User: The target is an Ig-like domain-containing protein from Caenorhabditis: MDFTDHTVGSPVINRSSYFKQDFRLGYKLKLFCEASGSPRPAIVWYHRGVQVDPDHNRTIRNTMHGTTIASYLDIDPSSIGDKGEYECVATNGKGSRVKKFLTDYQY
The starting antibody Fv is: VH: QVQLVQSEAEVKKPGSSVKVSCKASGGTYNGFIMSWVRQAPGQGLEWMGGILYVFGVANYAQKFQGRVTITADKSTSTAYMELSSLRSEDTAVYYCARMALSLMSLDPDAGDYWGQGTLVTVSS VL: DIQMTQSPSSLSASVGDRVTITCRASQSVDYNLNWYQQKPGKAPKLLIYAASFLESGVPSRFSGSGSGTDFTLTISSLQPEDFATYYCQQDLDLFYTFGQGTKVEIK

Predicted starting complex, target first:
């Protein structure tokens, strides 16, 4: 871990899905991001530069454990419009971190 | 068009502070980090820090942690960078740069935009 | 902070030459690597993002490749307007770093 010189308690992204995330049209696309910090970070998801809002096929589920939040973005069923760049942004008042993902579909 | 206009050049004495402003005009897109990047004469680009605009939270490069403060005033669409305890080696051009969080964004105002630069000269 | 090292620091080339500049990261940045061009007295201009994608309006003679720690910017046939200093920049997270730059000069 190469950033131990930042503000104490600022977010760290511990685990996440890999950058490249291909999916099959009509099946589930799952993205995952886990962050820790003091205070515990919030995680916000973006797709193509726009914050993801839950809807009929998009759910965001967060689990919290101590100073850690794990966030799951599930898209089921997936469609052509679900491809492209995604980001999870972990933030608290002490700093922010981001993890980026690129998705594409297969037939 | 998105334009970034920075405050005028300044001459400062060692030990003082400088605060450079960067006023944005055009567009309403807010999914960006406002970065501050400096360049000493004849030297390369050096990222100092940036503020994630939507959340108002700044991150700083290790070298500048403790000396730099980056803020934004959304009511005036203006970002600020304040560097304290100035030394002669802080003489540089200071740029603000609005860098979209996602360069693959569909928003036509997303992108990579730079101010004109502000020369700060530190001399006795 | 992630260190970015460019090679060479400078080079001399003639119009029509193929130019290759390399950039090495001190740890993996996945595909989160941008290339900038800067001419004297001007702000830097983004050329390539996410290792290999051309920014709008950038000529196709520019190309980028690589992932992880090793990246390359290539100019397939150098033009008079390409004499400039080139910087790589990582944006893996919200803590960015520039390489030291590569000056491309007229031979």
């Amino acid at each position: 871990m190469d950033f131990t010189d930042h503000t104490v308690g600022s977010p760290v992204i511990n685990r996440s899905s890999y950058f490249k995330q291909d999916f099959r049209l009509g099946y589930k696309l799952k993205l995952f991001c886990e962050a820790s910090g003091s205070p515990r970070p919030a995680i916000v998801w973006y797709h193509r530069g726009v914050q993801v809002d839950p809807d009929h096929n998009r759910t965001i589920r967060n689990t919290m454990h101590g100073t850690t939040i794990a966030s799951y973005l599930d898209i089921d069923p997936s469609s052509i419009g679900d491809k492209g760049e995604y980001e999870c942004v972990a933030t608290n008042g002490k700093g922010s971190r981001v993890k980026k993902f690129l998705t594409d579909y297969q037939y | 068009q998105v334009q970034l206009v920075q405050s005028e050049a300044e001459v400062k004495k060692p030990g003082s502070s400088v605060k450079v402003s960067c006023k944005a005009s055009g567009g309403t897109y807010n999914g960006f980090i406002m970065s501050w990047v400096r360049q000493a004469p004849g030297q390369g680009l050096e990222w100092m820090g940036g503020i994630l605009y939507v959340f108002g939270v700044a991150n700083y490069a290790q070298k500048f942690q403790g000396r730099v403060t980056i803020t934004a005033d959304k009511s005036t669409s203006t970002a600020y960078m304040e560097l304290s305890s100035l030394r002669s080696e802080d003489t540089a051009v200071y740029y603000c740069a609005r860098m979209a969080l996602s360069l693959m964004s569909l928003d036509p105002d997303a992108g990579d935009y730079w101010g004109q630069g502000t020369l700060v000269t530190v001399s006795s | 902070d992630i260190q970015m090292t460019q090679s060479p620091s400078s080079l001399s080339a003639s119009v029509g030459d193929r130019v290759t500049i390399t950039c090495r990261a001190s740890q993996s940045v996945d595909y989160n690597l941008n290339w900038y061009q800067q001419k004297p007295g001007k702000a830097p201009k983004l050329l390539i993002y996410a290792a290999s994608f051309l920014e709008s309006g950038v000529p196709s003679r520019f190309s980028g490749s690589g992932s992880g720690t090793d990246f390359t910017l290539t100019i397939s046939s150098l033009q008079p307007e390409d004499f400039a200093t080139y910087y790589c920049q990582q944006d893996l997270d919200l803590f960015y770093t520039f390489g030291q730059g590569t000056k491309v000069e007229i031979k």
Where does it sit?

Expert: Mainly against the target's strands around V44, E85 and S96 to L102, and nearby loops. Numbering is sequential along each chain. HC and LC mark the antibody's heavy and light chains; unprefixed residues are the target's. All structures and binding outcomes here are predicted, not measured.

User: What does HC V57I + HC S102Y do?

Expert: Computed binding goes down. In CDR-H2, isoleucine trades packing on G95 for glancing contacts. In CDR-H3, tyrosine loses serine's hydrogen bond to E85 and finds no steady partner. The starting design remains the parent.

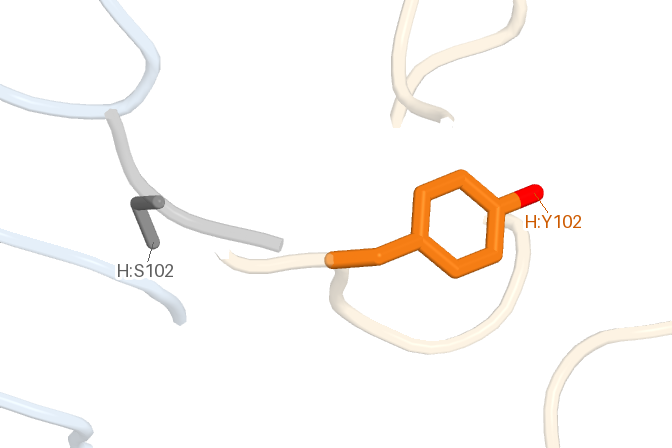
HC S102Y, with the old binder overlaid on the new pose and no target residue near enough to draw (old side chains are gray, new ones orange and target residues blue in close-ups). Dashes in these pictures mark polar contacts in a single prediction; the text follows the consensus of the predictions, so the two can differ.

User: And HC G31L + HC L103K?

Expert: Computed binding goes up, making this the parent. Glycine made no steady contact from CDR-H1, whereas leucine packs against Y46 and G49, plausibly covering exposed surface. HC K103 turns a faint contact with E85 into a hydrogen bond through its own backbone, so its charge is not clearly responsible.

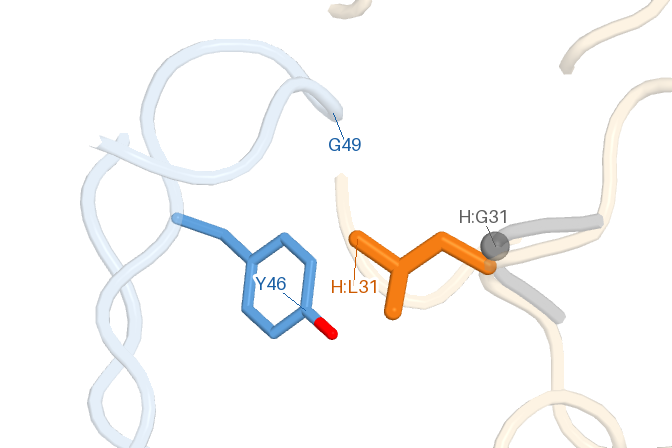
HC G31L beside target Y46 and G49.

User: What about HC L101A + LC L92M?

Expert: Computed binding falls sharply. Alanine gains a backbone hydrogen bond to K100 but gives up leucine's packing on V98. Position LC 92 only grazes the target with either side chain, so the lost hydrophobic contact is the likelier cause.

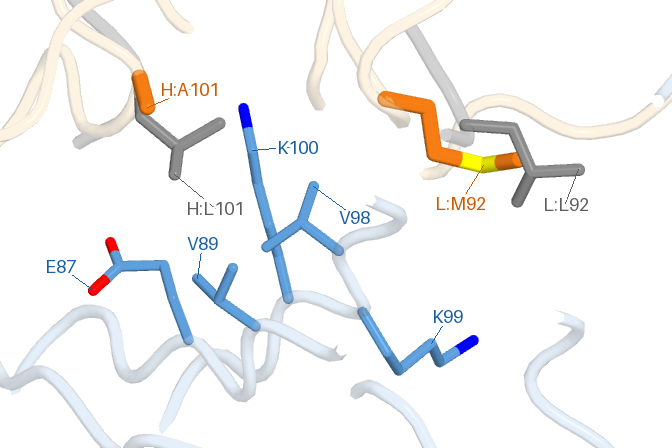
HC L101A + LC L92M with target E87, V89 and V98 to K100.

User: HC M104K + LC D93S?

Expert: This variant lowers computed binding. Lysine keeps the backbone hydrogen bond to E85 but loses methionine's packing on E85 and L102. In CDR-L3, serine still bonds to the V98 backbone, without aspartate's salt bridge and packing with R97. Either loss could matter.

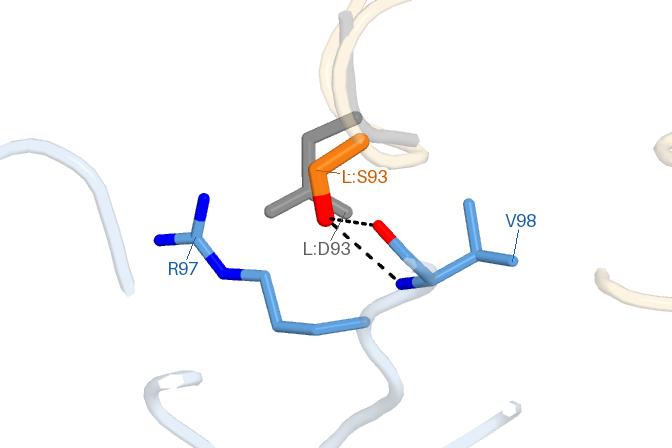
LC D93S near target R97 and V98.

User: How does HC S102R + HC L106W fare?

Expert: Computed binding drops. The parent's serine hydrogen-bonds to E85, E87 and the G49 backbone. Arginine, despite its complementary charge, merely lies against E85. Tryptophan also loosens leucine's contact with R48, suggesting that these larger side chains fit less well.

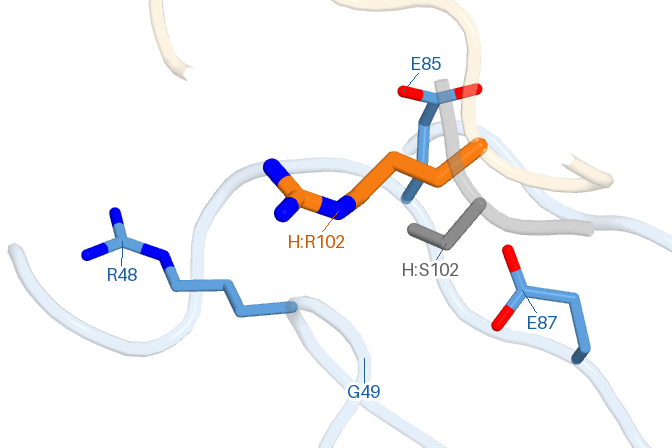
HC S102R among target R48, G49, E85 and E87.

User: What happens with HC S105D + LC L94K?

Expert: Computed binding goes down steeply. LC L94 rests across S96, R97 and V98. Lysine retains only S96 of those and forms a salt bridge with D5, while bringing positive charge near R97, a probable penalty. Position HC 105 goes from faint contacts to no steady ones.

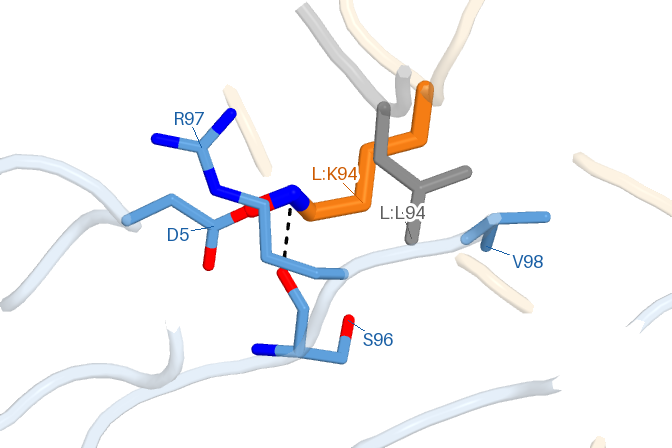
LC L94K with target D5 and S96 to V98.

User: HC L31T + HC S102N?

Expert: Down goes computed binding. Threonine preserves leucine's contacts with Y46 and G49. Asparagine bonds to E87 and the F101 backbone, but serine's bonds to E85 and G49 disappear, as do backbone bonds from HC K103 and HC M104 to E85. The loop may be seated less well.

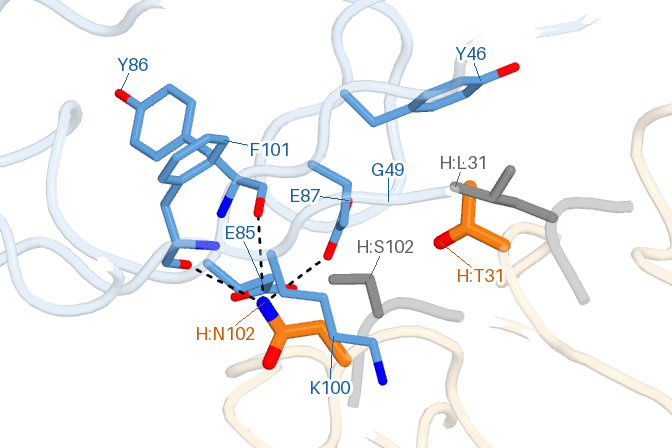
HC L31T + HC S102N near target Y46, G49, E85, E87, K100 and F101.

User: And LC Y31K + LC L94W?

Expert: There is a large fall in computed binding. In CDR-L1, lysine keeps tyrosine's contact with F19 but loses K20. Tryptophan holds only V98 of leucine's three partners, and HC N59 loses its bond to S96. Hydrophobicity alone seems insufficient at LC 94; shape probably matters.

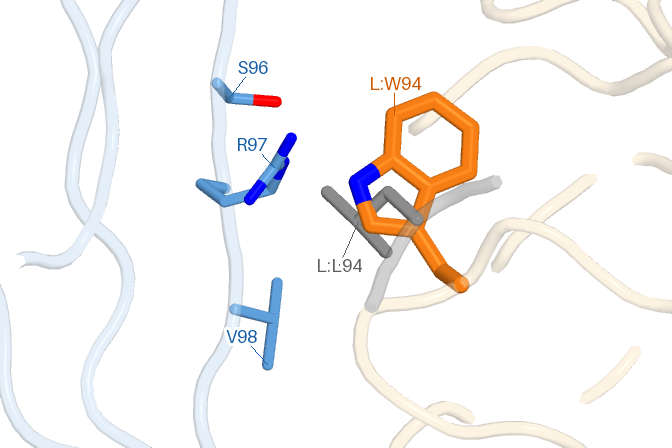
LC L94W beside target S96 to V98.

User: What of HC L101F + LC D93Q?

Expert: Computed binding declines. Phenylalanine keeps V98, adds packing on E87 and V89, and makes a backbone bond to K100. Glutamine reaches I13 but loses the R97 salt bridge and V98 hydrogen bond, while LC D30 loses its salt bridge with K99. The extra packing apparently fails to compensate.

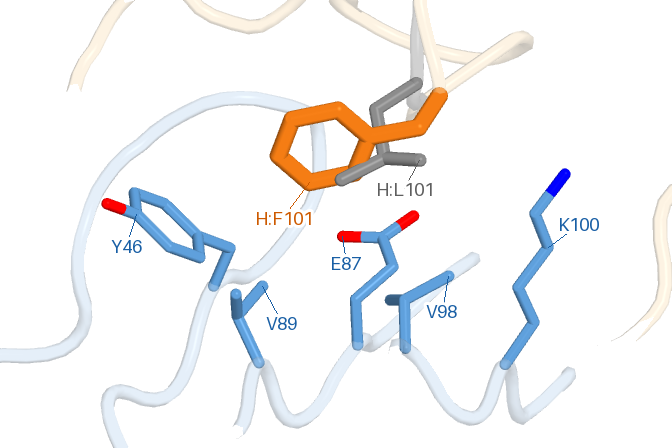
HC L101F among target Y46, E87, V89, V98 and K100.

User: HC S102K + LC L94Y?

Expert: Computed binding goes down sharply. The changes replace a hydrogen-bonding serine and the leucine lying across S96 to V98, but the variant's placement is too uncertain for new contacts to explain the result.

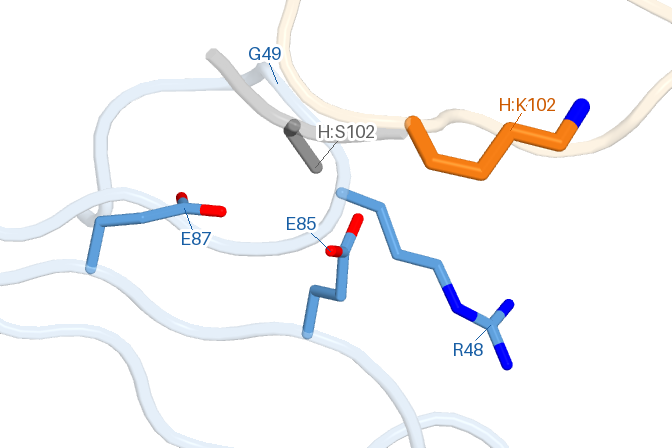
HC S102K overlaid on the parent's pose, with target R48, G49, E85 and E87.

User: How about HC F55L + LC F95L?

Expert: Computed binding decreases. HC F55 spans V44, V89 and T91, while leucine reaches only T91. At LC 95, leucine keeps R97 but loses H6. The broad rings probably cover these surfaces better, and new hydrogen bonds from HC N59 do not make up the difference.

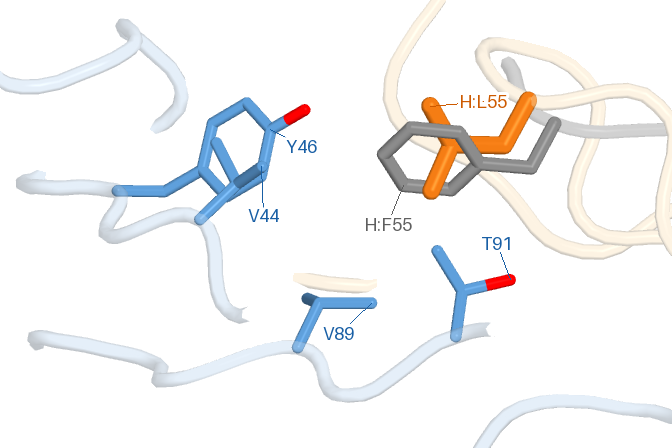
HC F55L with target V44, Y46, V89 and T91.

User: HC Y29F + LC D93G?

Expert: Computed binding holds about level. Either ring at HC 29 just brushes G49. Glycine gives up aspartate's salt bridge and hydrogen bond, so these look dispensable, and losing R97 pairing may not explain the earlier declines. The parent stays.

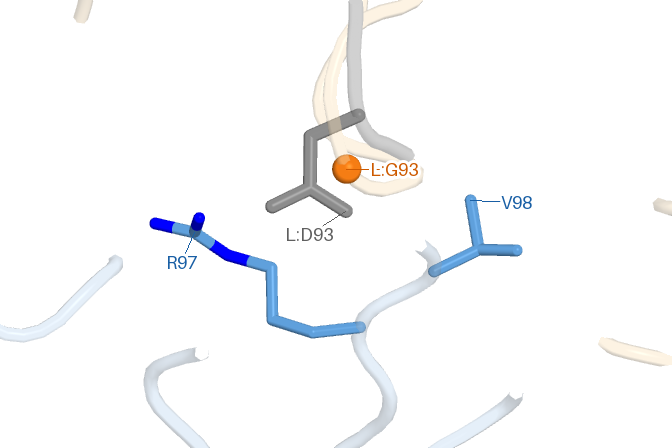
LC D93G beside target R97 and V98.

User: And HC L106D + LC N32D?

Expert: Computed binding is essentially unchanged, and neither change is kept. HC D106 exchanges packing on R48 for a salt bridge with it, seemingly an even trade. Position LC 32 remains in only marginal contact with F19 and K100.

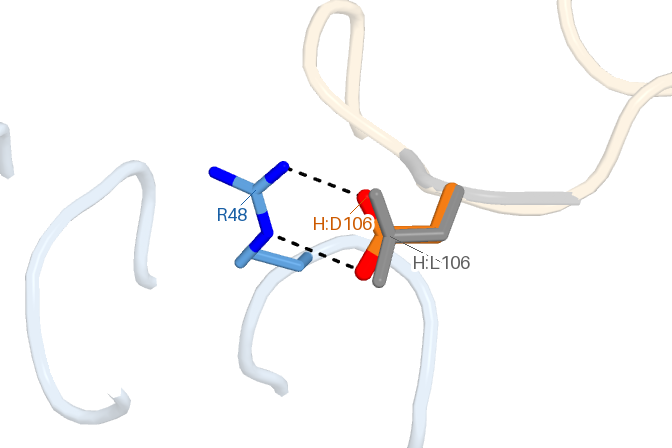
HC L106D next to target R48.

User: What does HC Y29G + LC N32Y give?

Expert: Computed binding rises, and this variant becomes the parent. Tyrosine at LC 32 packs against K100, which asparagine only skimmed; a ring suits lysine's long hydrocarbon stem. Glycine at HC 29 sacrifices just a faint G49 contact, and HC L106 gains a backbone-to-backbone bond with R48. Either change could contribute.

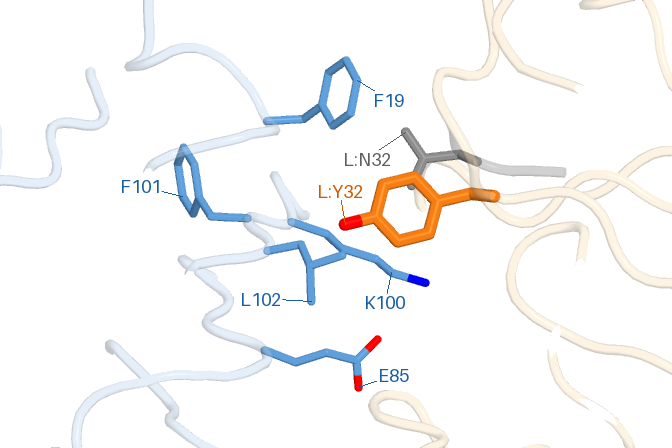
LC N32Y among target F19, E85 and K100 to L102.

User: LC D30L + LC Y31W?

Expert: Computed binding goes up, so both are kept. Leucine retains packing on F19 while giving up the K99 salt bridge. Tryptophan extends tyrosine's coverage from F19 to L102, and neighbouring LC Y32 now hydrogen-bonds to E85. Better coverage of this hydrophobic patch plausibly outweighs the lost charge pair.

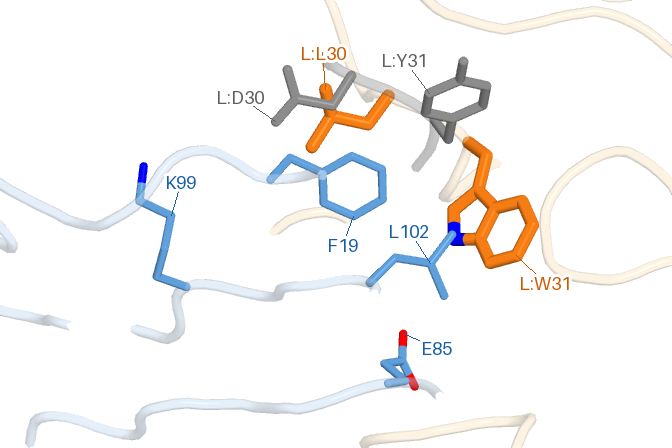
LC D30L + LC Y31W with target F19, E85, K99 and L102.

User: Which design is best overall?

Expert: That last variant, carrying HC Y29G + HC G31L + HC L103K + LC D30L + LC Y31W + LC N32Y. Its computed binding is far above the start's, and its interface is confidently predicted.
Its sequence is: VH: QVQLVQSEAEVKKPGSSVKVSCKASGGTGNLFIMSWVRQAPGQGLEWMGGILYVFGVANYAQKFQGRVTITADKSTSTAYMELSSLRSEDTAVYYCARMALSKMSLDPDAGDYWGQGTLVTVSS VL: DIQMTQSPSSLSASVGDRVTITCRASQSVLWYLNWYQQKPGKAPKLLIYAASFLESGVPSRFSGSGSGTDFTLTISSLQPEDFATYYCQQDLDLFYTFGQGTKVEIK

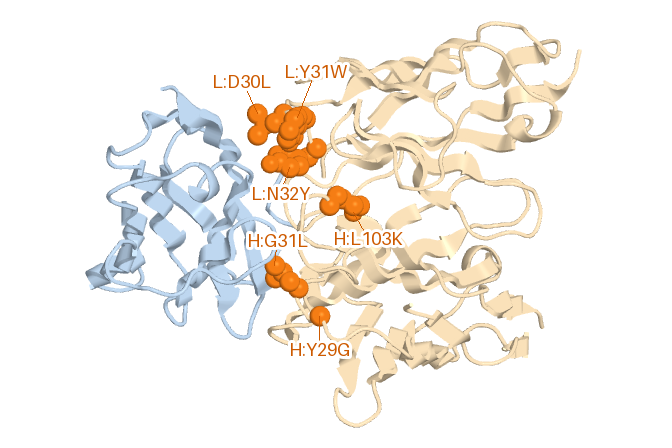
The whole final complex, target pale blue and binder pale orange, with changed side chains as orange spheres.

User: What does this target want from a binder?

Expert: The predictions favor well-fitted hydrophobic coverage: leucine at HC 31 on Y46 and G49, phenylalanine at HC 55 over V44, V89 and T91, leucine at HC 101 on V98, and phenylalanine at LC 95 against H6 and R97. In CDR-L1, they favor leucine, tryptophan and tyrosine at LC 30 to 32, covering F19, K100 and L102.

They also favor retaining LC L94 along S96 to V98 and the small, hydrogen-bonding HC S102 by E85. Every variant with a larger residue at either position lowers computed binding, though changes always come in pairs, so individual credit is inferred. Avoid that bulk, shrinking the hydrophobic anchors, and trading their packing for charge; salt bridges to R48, R97 and K99 appear optional.